Researcher: The target is an MD-2-related lipid-recognition domain-containing protein from a viral metagenome.

Its sequence is: MLPLLLAFLALSVKAQNTVRDCSSGKSLFTFVSGSLLPSPVVPGENATLSLSAEIPAGTTVADGTAKYSLSFNGIPFSPTTEDLCSQVACPLVAGPYTNSSVSVFPTGVSGKLVTKIQWFDDASTLLLCTEVTTKV

The starting minibinder is: QEEEEEEQEEFLEMFLENPEDRREIIRRIMEIARFIMNFFFGGGSSSSSSEEEKKEKMEKKAEKMMDDFMEYLEERMLELYEERYLRRRQ

The two are predicted to dock like this:
Amino acid sequence: MLPLLLAFLALSVKAQNTVRDCSSGKSLFTFVSGSLLPSPVVPGENATLSLSAEIPAGTTVADGTAKYSLSFNGIPFSPTTEDLCSQVACPLVAGPYTNSSVSVFPTGVSGKLVTKIQWFDDASTLLLCTEVTTKV
Amino acid sequence: QEEEEEEQEEFLEMFLENPEDRREIIRRIMEIARFIMNFFFGGGSSSSSSEEEKKEKMEKKAEKMMDDFMEYLEERMLELYEERYLRRRQ
């Protein structure tokens, strides 16, 4: 009884946000790092999402799409797509790419939200796949 | 893997047993989804759009996502209910 309770408590304490590469090594850009801080987020307070990637030499991306795939507790939403350059500052050019943004994290629901963001160029080449997992 | 199935079943059961709360539950999930999307949506080169146009576009997108999600959940709930019914029929 008691050892099982300690195991559940330890698991809860270790529940953290993740920002990871979901490309399986198939993206043109190299995922370097990502974070959503604080981990875990504090509902109603600021959270900072950061992303760093490396764009290979000789690359210029002036057009493309961004695809968003969301799920909550394993239940998928219909994916949405946007014009890539309405989402990021284009052209995307060779060298380090970084983005960091801050916003107030919402309140009122608990569960596991997984958001996958995929960037494609105009030839449908996968540029980057970023998966953000948030537990609230 | 087993944790994910348990969490999914727990959410679906809560959703089925509380029909009066479904809209509010979805609205709160969409608030979290909108939070994540905000990090990406605001950084584009479309400076020709006014702030009001951008806000209106975002609101329409969130409403559409909510409507699609509600429709999807209703279909999934019916499928899950039928599966439980078949299991109980022996």
């Amino acid at each position: 009884m008691l050892p099982l309770l300690l195991a559940f408590l330890a698991l809860s304490v270790k529940a953290q946000n993740t920002v990871r590469d979901c490309s399986s090594g198939k993206s043109l850009f190299t995922f370097v790092s990502g974070s959503l801080l604080p981990s875990p987020v504090v509902p109603g307070e600021n959270a900072t999402l950061s992303l760093s990637a490396e764009i290979p030499a000789g690359t210029t991306v002036a057009d493309g799409t961004a695809k968003y795939s969301l799920s909550f507790n394993g239940i998928p939403f219909s994916p949405t797509t946007e014009d890539l350059c309405s989402q990021v500052a284009c052209p995307l050019v060779a060298g380090p790419y970084t983005n960091s943004s801050v916003s107030v994290f919402p309140t009122g629901v608990s569960g596991k939200l997984v958001t996958k963001i995929q960037w494609f160029d105009d030839a449908s080449t996968l540029l980057l796949c970023t998966e953000v997992t948030t537990k609230v | 893997q087993e944790e994910e199935e348990e969490e999914q079943e727990e959410f679906l059961e809560m959703f089925l047993e509380n029909p009066e709360d479904r809209r509010e539950i979805i609205r709160r999930i969409m608030e979290i989804a909108r939070f994540i999307m905000n990090f990406f949506f605001g950084g584009g080169s479309s400076s020709s759009s006014s702030e009001e146009e951008k806000k209106e576009k975002m609101e329409k997108k969130a409403e559409k996502m909510m409507d699609d999600f509600m429709e999807y959940l209703e279909e999934r709930m019916l499928e899950l209910y039928e599966e439980r019914y078949l299991r109980r029929r022996q």

Modeller: Every structure here, and every gain, loss or tie in binding, is a computational estimate rather than a measurement.

Researcher: Should changing the binder's asparagine 38 to arginine make it bind worse than the starting design?

Modeller: No, it is predicted to bind about the same. Asn38, on the second helix, has no stable contact, and arginine only grazes the target's Ser103, apparently adding little. The starting design remains the current lead.

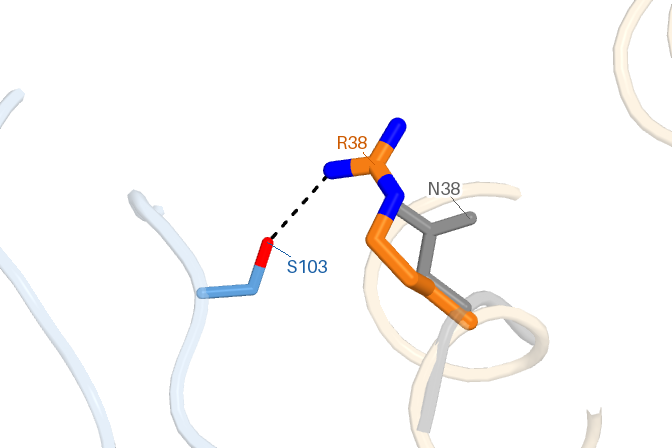
Asparagine 38 to arginine near the target's Ser103, with the old side chain gray, the new one orange and target residues blue. In every panel, a dashed line is a polar contact in that particular model; some don't hold up in repeat predictions, and the text doesn't count them.

Researcher: Glutamate 4 to serine, in the first helix: keep or toss?

Modeller: Either, since predicted binding hardly moves, so the lead stays. Glu4 brushes the target's Asn73 and Lys112, and serine brushes Asn73 and Gly74. The binder's Glu7 loses its salt bridge to the target's Lys135, while the third helix gains contacts that may compensate.

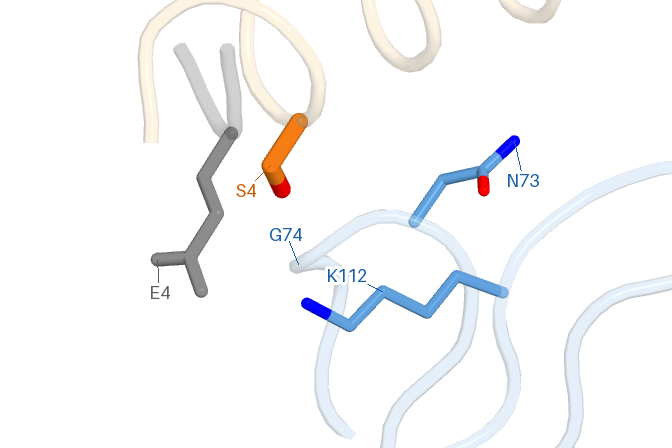
Glutamate 4 to serine, with the target's Asn73, Gly74 and Lys112.

Researcher: Tell me whether glycine 43 to valine with tyrosine 72 to phenylalanine leaves binding better or worse.

Modeller: Neither; the computed binding looks about equal, and the mutant is set aside. In the binder's loop, Gly43 skims the target's Gln87, whereas valine rests against Asn99 and Ser101. On the third helix, Tyr72 leans on the target's Pro76, but phenylalanine meets that loop only lightly. A gain and a loss may cancel.

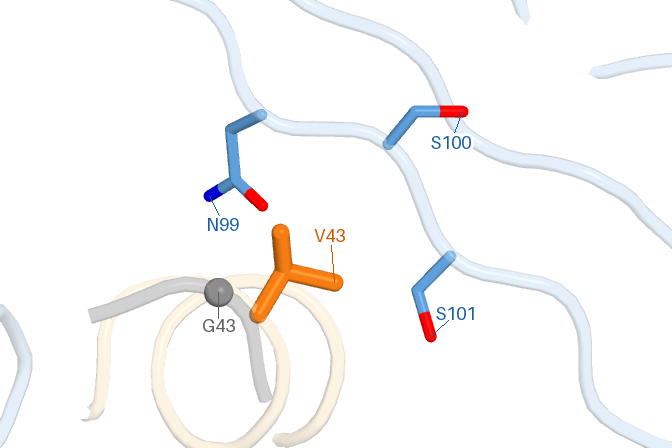
Glycine 43 to valine by the target's Asn99, Ser100 and Ser101, with the old binder laid onto the new pose.

Researcher: How does phenylalanine 11 to lysine with phenylalanine 35 to methionine compare with the current lead?

Modeller: It probably underperforms, and no reliable binding arrangement emerges. In the lead, the binder's Phe11 lies against the target's Phe72 and Ile75, and its Phe35 covers Leu36, Ala47 and Ser103 through Pro106. These largely nonpolar patches plausibly suit rings better than a charged or flexible chain, though neither mutation can be blamed separately.

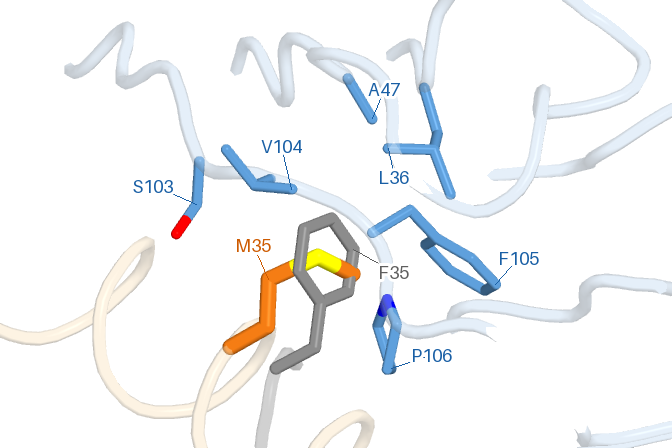
Phenylalanine 35 to methionine, with the target's Leu36, Ala47 and Ser103 through Pro106.

Researcher: Should the lysine 61 to threonine mutant bind worse than the current lead?

Modeller: No, it is expected to bind better, and it becomes the lead. Lys61, on the third helix, forms a salt bridge with the target's Glu82, while threonine has no lasting contact, so the local change does not explain the gain. The benefit may be indirect: the binder's Ile32, Phe41 and Phe69 newly reach the target's Thr134, Tyr68 and Pro76, respectively.

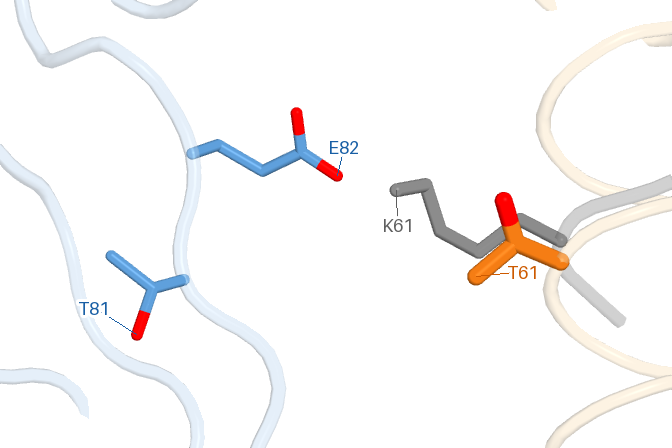
Lysine 61 to threonine, with the target's Thr81 and Glu82.

Researcher: Phenylalanine 40 to tryptophan, on the second helix: keep or toss?

Modeller: Toss; predicted binding worsens. Phe40 contacts the target's Ile117 and Thr130, and tryptophan adds Leu49, Leu51, Tyr68 and Trp119. But the binder's Ile32, Phe69 and Leu73 lose contacts, so the bigger ring may fill its own site at the expense of the wider fit.

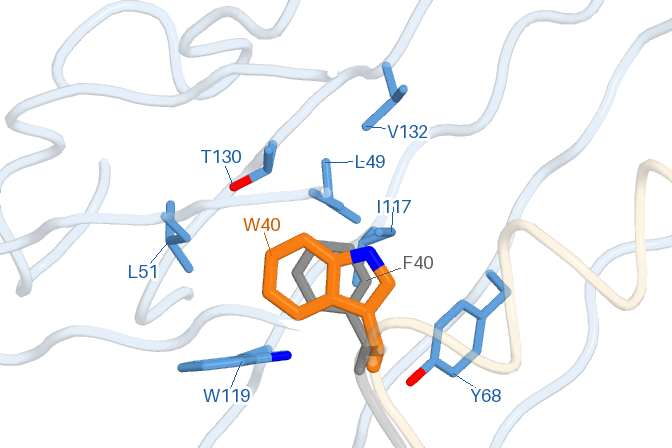
Phenylalanine 40 to tryptophan among the target's Leu49, Leu51, Tyr68, Ile117, Trp119 and Thr130.

Researcher: Does phenylalanine 39 to leucine leave binding better or worse?

Modeller: Worse, by prediction, so the lead stands. Phe39 spans the target's Leu49 through Leu51 and Asn99 through Ser101. Leucine sits instead against Val102 and Ser103, with a backbone hydrogen bond to Ser101. The binder's Ile32 also loses the target's Phe105, Pro106 and Thr134, suggesting that the second helix is less well seated in this mutant.

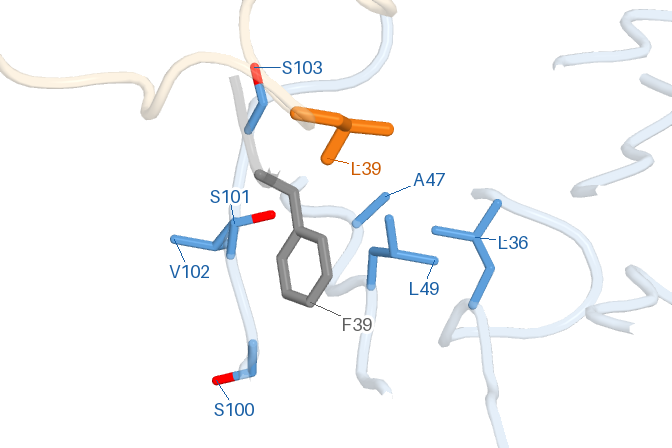
Phenylalanine 39 to leucine, with the target's Leu49 and Ser100 through Ser103.

Researcher: Evaluate alanine 33 to leucine together with phenylalanine 39 to leucine against the current lead.

Modeller: The pair probably outperforms it, and both mutations are carried forward. The binder shifts its pose. Ala33 touches the target's Leu70, whereas Leu33 reaches Phe77. Leu39 keeps the backbone hydrogen bond to the target's Ser101 and now contacts Leu49 as well as Ser101 through Ser103. Since Leu39 alone fares worse, Leu33 makes the difference in this pairing, perhaps by settling the helix where the smaller residue 39 fits. Leu33 is untested alone.

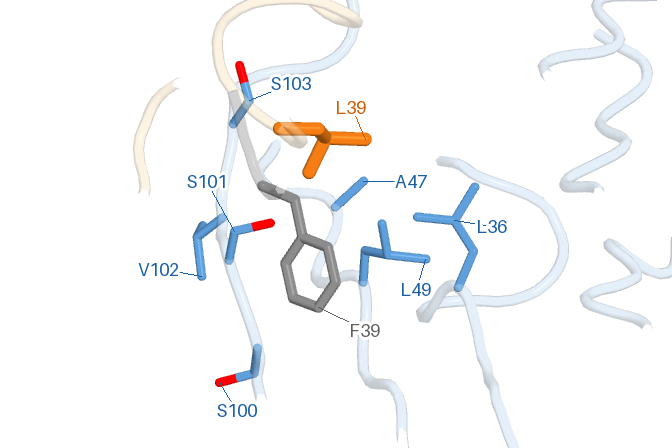
Phenylalanine 39 to leucine in the double mutant, with the target's Leu49 and Ser100 through Ser103.

Researcher: Should glutamine 8 to phenylalanine with phenylalanine 69 to serine bind worse than the current lead?

Modeller: Yes, far worse in the prediction, so both are dropped. The binder's Gln8 hydrogen-bonds to the backbone of the target's Asn73 and Gly74; phenylalanine keeps only the contact with Ile75. The binder's Phe69 nestles against the target's Ile75 and Phe77; serine gives up Ile75, though it bonds to the Ser78 backbone. Both changes plausibly loosen the hold on this loop.

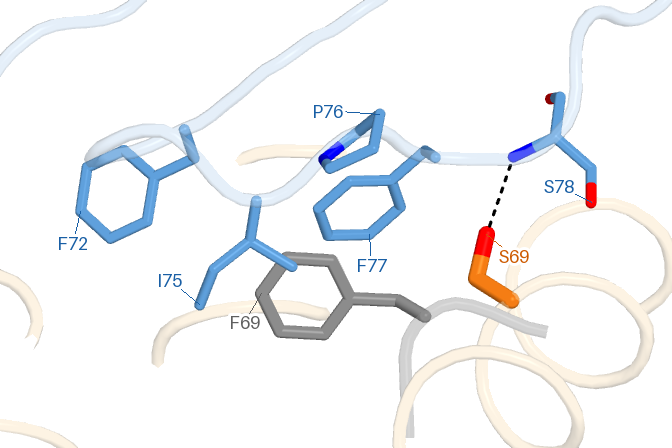
Phenylalanine 69 to serine, with the target's Phe72 and Ile75 through Ser78.

Researcher: Asparagine 38 to phenylalanine: keep or toss?

Modeller: Toss; computed binding declines. Both side chains merely graze the target's Ser103, so the ring finds little to bury itself against. The binder's Gln8 loses its backbone bond to the target's Asn73, but the contacts offer no clear cause.

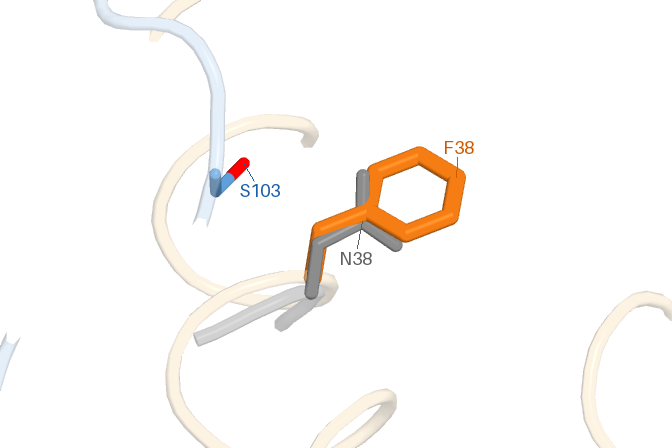
Asparagine 38 to phenylalanine near the target's Ser103.

Researcher: Is binding better or worse with glycine 44 to glutamate?

Modeller: Neither; it is modelled as about equal, and the lead is unchanged. Neither residue makes a consistent target contact from this binder loop, so the added charge presumably faces solvent.

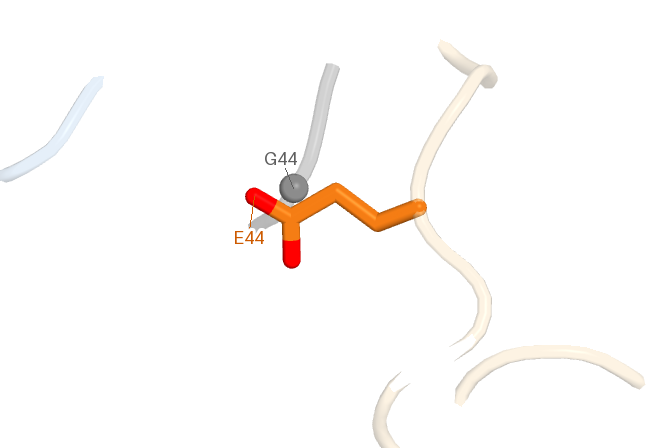
Glycine 44 to glutamate, with the old binder laid onto the new pose and no target residue close enough to draw.

Researcher: How does glutamate 4 to lysine with phenylalanine 40 to serine measure up to the current lead?

Modeller: It probably falls short and is discarded. Residue 4 stays at the fringe, brushing the target's Gly74 instead of Asn73. The binder's Phe40 fits among the target's Leu49, Tyr68, Thr115 and Ile117, and serine trades all that for a hydrogen bond to Gln87. Vacating that hydrophobic site is the likelier cost, though the mutations are not separated.

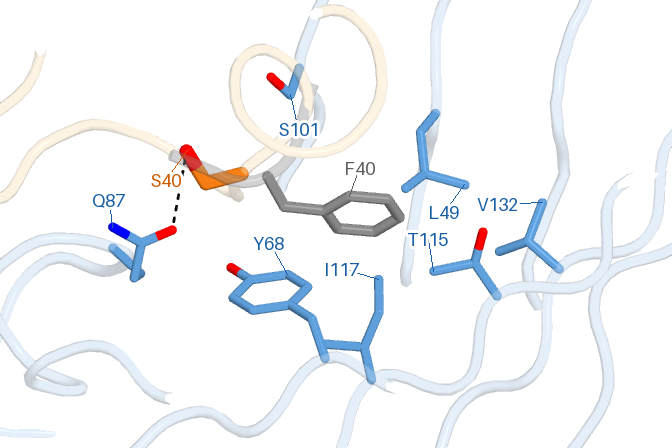
Phenylalanine 40 to serine, with the target's Leu49, Tyr68, Gln87, Thr115 and Ile117.

Researcher: Should phenylalanine 11 to valine with leucine 73 to methionine bind worse than the current lead?

Modeller: Yes, it is expected to, and the lead holds. The binder's Val11 retains the target's Asn73 and Ile75 but no longer reaches Phe72. The binder's Met73 meets the target's Ile75 more fully than Leu73 does, yet that may not repay the lost contact between aromatic rings.

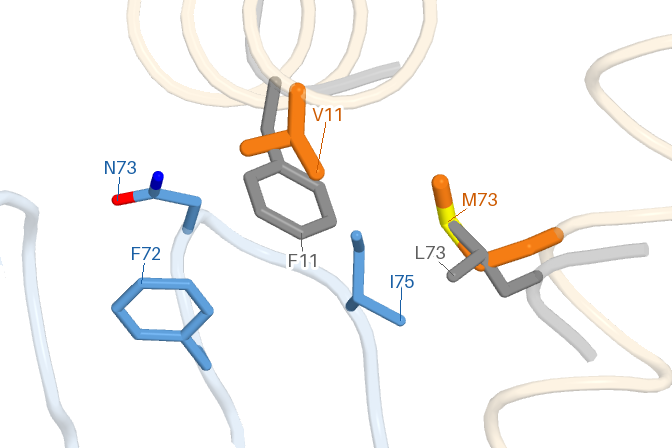
Phenylalanine 11 to valine and leucine 73 to methionine, with the target's Phe72, Asn73 and Ile75.

Researcher: Arginine 28 to lysine with phenylalanine 35 to asparagine: keep or toss?

Modeller: Toss; binding is predicted to weaken. The binder's Arg28 hydrogen-bonds to the backbone of the target's Gly108, while lysine simply rests on Val109. Asn35 makes hydrogen bonds with the target's Ser103 and Val104 but abandons the ring's contacts with Ala47, Phe105 and Pro106. Polar bonds, which compete with water, may poorly replace that burial, though either mutation could contribute.

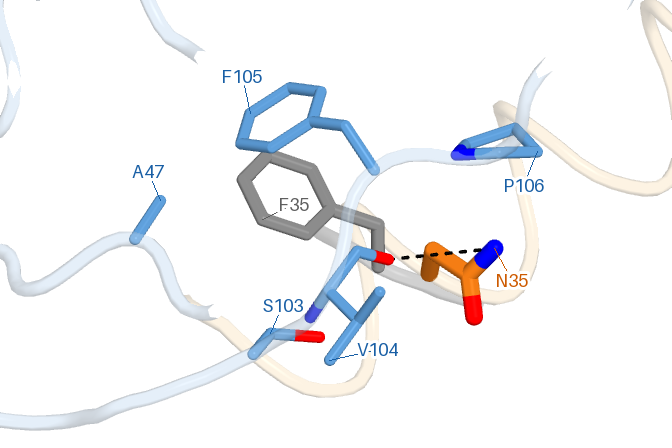
Phenylalanine 35 to asparagine, with the target's Ala47 and Ser103 through Pro106.

Researcher: Tell me whether isoleucine 36 to alanine with methionine 65 to glutamate is better or worse.

Modeller: Much worse, as modelled, so neither is kept. Ile36, on the second helix, contacts the target's Leu70 and Leu113, and alanine reaches only Leu113. Met65, on the third, lies against the target's Leu70, Phe77 and Thr80, where glutamate finds no stable partner. Together they probably strip hydrophobic cover from around Leu70, a poor place for a charge.

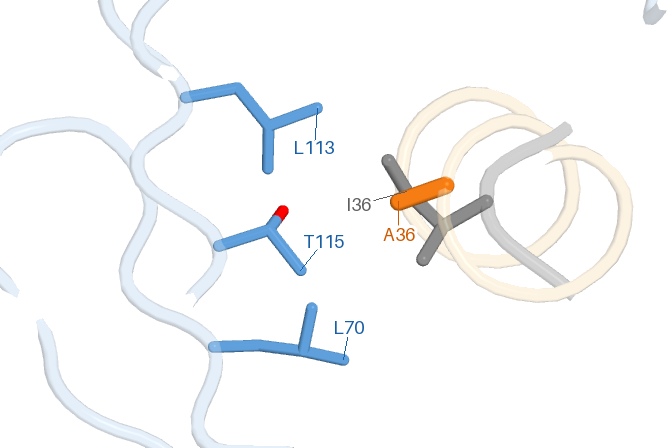
Isoleucine 36 to alanine, with the target's Leu70, Leu113 and Thr115.

Researcher: Evaluate glutamine 8 to tyrosine with phenylalanine 40 to valine.

Modeller: It probably trails the current lead, which stays. The binder's Tyr8 touches the target's Ile75 but loses the hydrogen bonds to Asn73 and Gly74. Val40 keeps the target's Tyr68 and Ile117 but not Leu49 or Thr115, suggesting it is too short for the site. Either loss could matter.

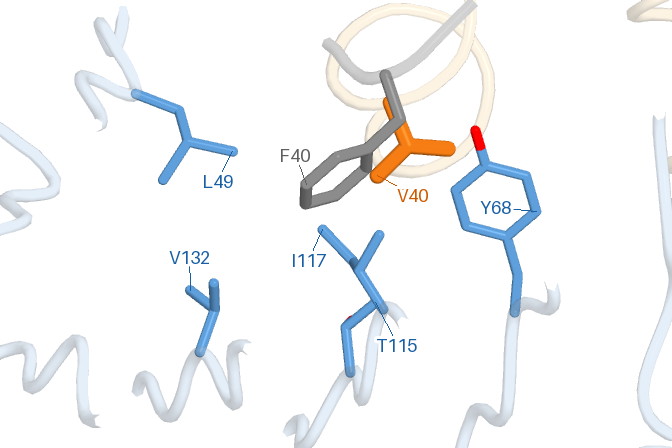
Phenylalanine 40 to valine, with the target's Leu49, Tyr68, Thr115 and Ile117.

Researcher: Should glutamate 31 to glycine with leucine 33 to phenylalanine bind worse than the current lead?

Modeller: Yes, predicted binding drops, and both are left behind. The binder's Glu31 lies against the target's Pro106, which glycine hardly reaches, and Phe33 meets the target's Phe77 just as leucine does. The binder's Leu39, Phe41 and Met65 lose contacts. Glycine may destabilize the helix, or the larger ring may displace it.

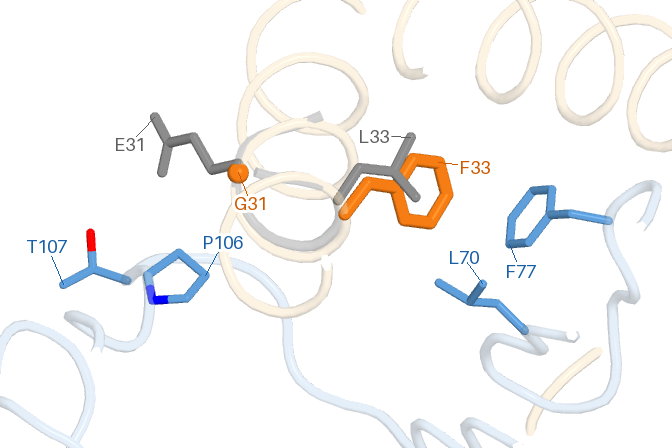
Leucine 33 to phenylalanine and glutamate 31 to glycine, with the target's Leu70, Phe77, Pro106 and Thr107.

Researcher: Lysine 57 to histidine with aspartate 68 to leucine: keep or toss?

Modeller: Keep; predicted binding improves greatly, making this the new lead. Both sit on the third helix. Lys57's salt bridge with the target's Glu82 gives way to a hydrogen bond and close contact from histidine. Asp68 engages only the target's Ser78, whereas leucine covers Pro76, Phe77 and Ser78, with a backbone hydrogen bond to Ser78. The binder's Lys64 and Met65 gain backbone bonds to that serine too. A nonpolar side chain may let the helix draw closer to this greasy loop, but the credit cannot be divided between the mutations.

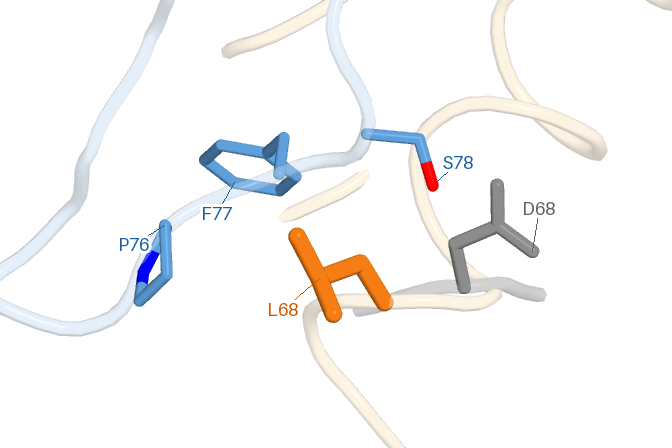
Aspartate 68 to leucine, with the target's Pro76, Phe77 and Ser78.

Researcher: Which design comes out best overall?

Modeller: That last mutant, which is predicted to bind far better than the start, with a confidently modelled interface. It carries Leu33, Leu39, His57, Thr61 and Leu68.

Its sequence is: QEEEEEEQEEFLEMFLENPEDRREIIRRIMEILRFIMNLFFGGGSSSSSSEEEKKEHMEKTAEKMMDLFMEYLEERMLELYEERYLRRRQ

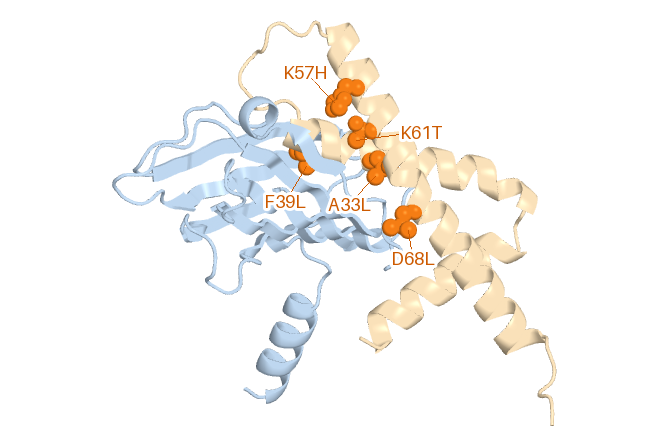
The final complex, with the target pale blue, the binder pale orange and side chains that differ from the start as orange spheres.

Researcher: So what does this target want from a binder?

Modeller: The predictions favor broad hydrophobic cover of two regions. Against the target's strands, the binder's second helix supplies Ile32 and Ile36 near Leu113, Phe35 over Ala47 and Phe105, and Phe40 among Leu49, Tyr68 and Ile117. Size seems to matter at position 40, where tryptophan and the mutants carrying valine or serine all fare worse. Leucine at 39 is favored only alongside leucine at 33.

Around the target's Phe72 through Ser78, the predictions favor aromatic binder residues at 11 and 69 and nonpolar ones at 33, 65 and 68. At the edges, the favored design has Gln8 and Arg28 bonding to the target's backbone, His57 bonding to its Glu82, and threonine rather than lysine at 61. Binder positions 4, 38 and 44 offer no gain in these mutants.

The predictions argue against shrinking the hydrophobic anchors, making them polar or charged, or putting rings at 8 or 38, though much of that evidence comes from paired mutations. Extra contacts or a salt bridge at one position count for little if the rest of the modelled interface fits less well.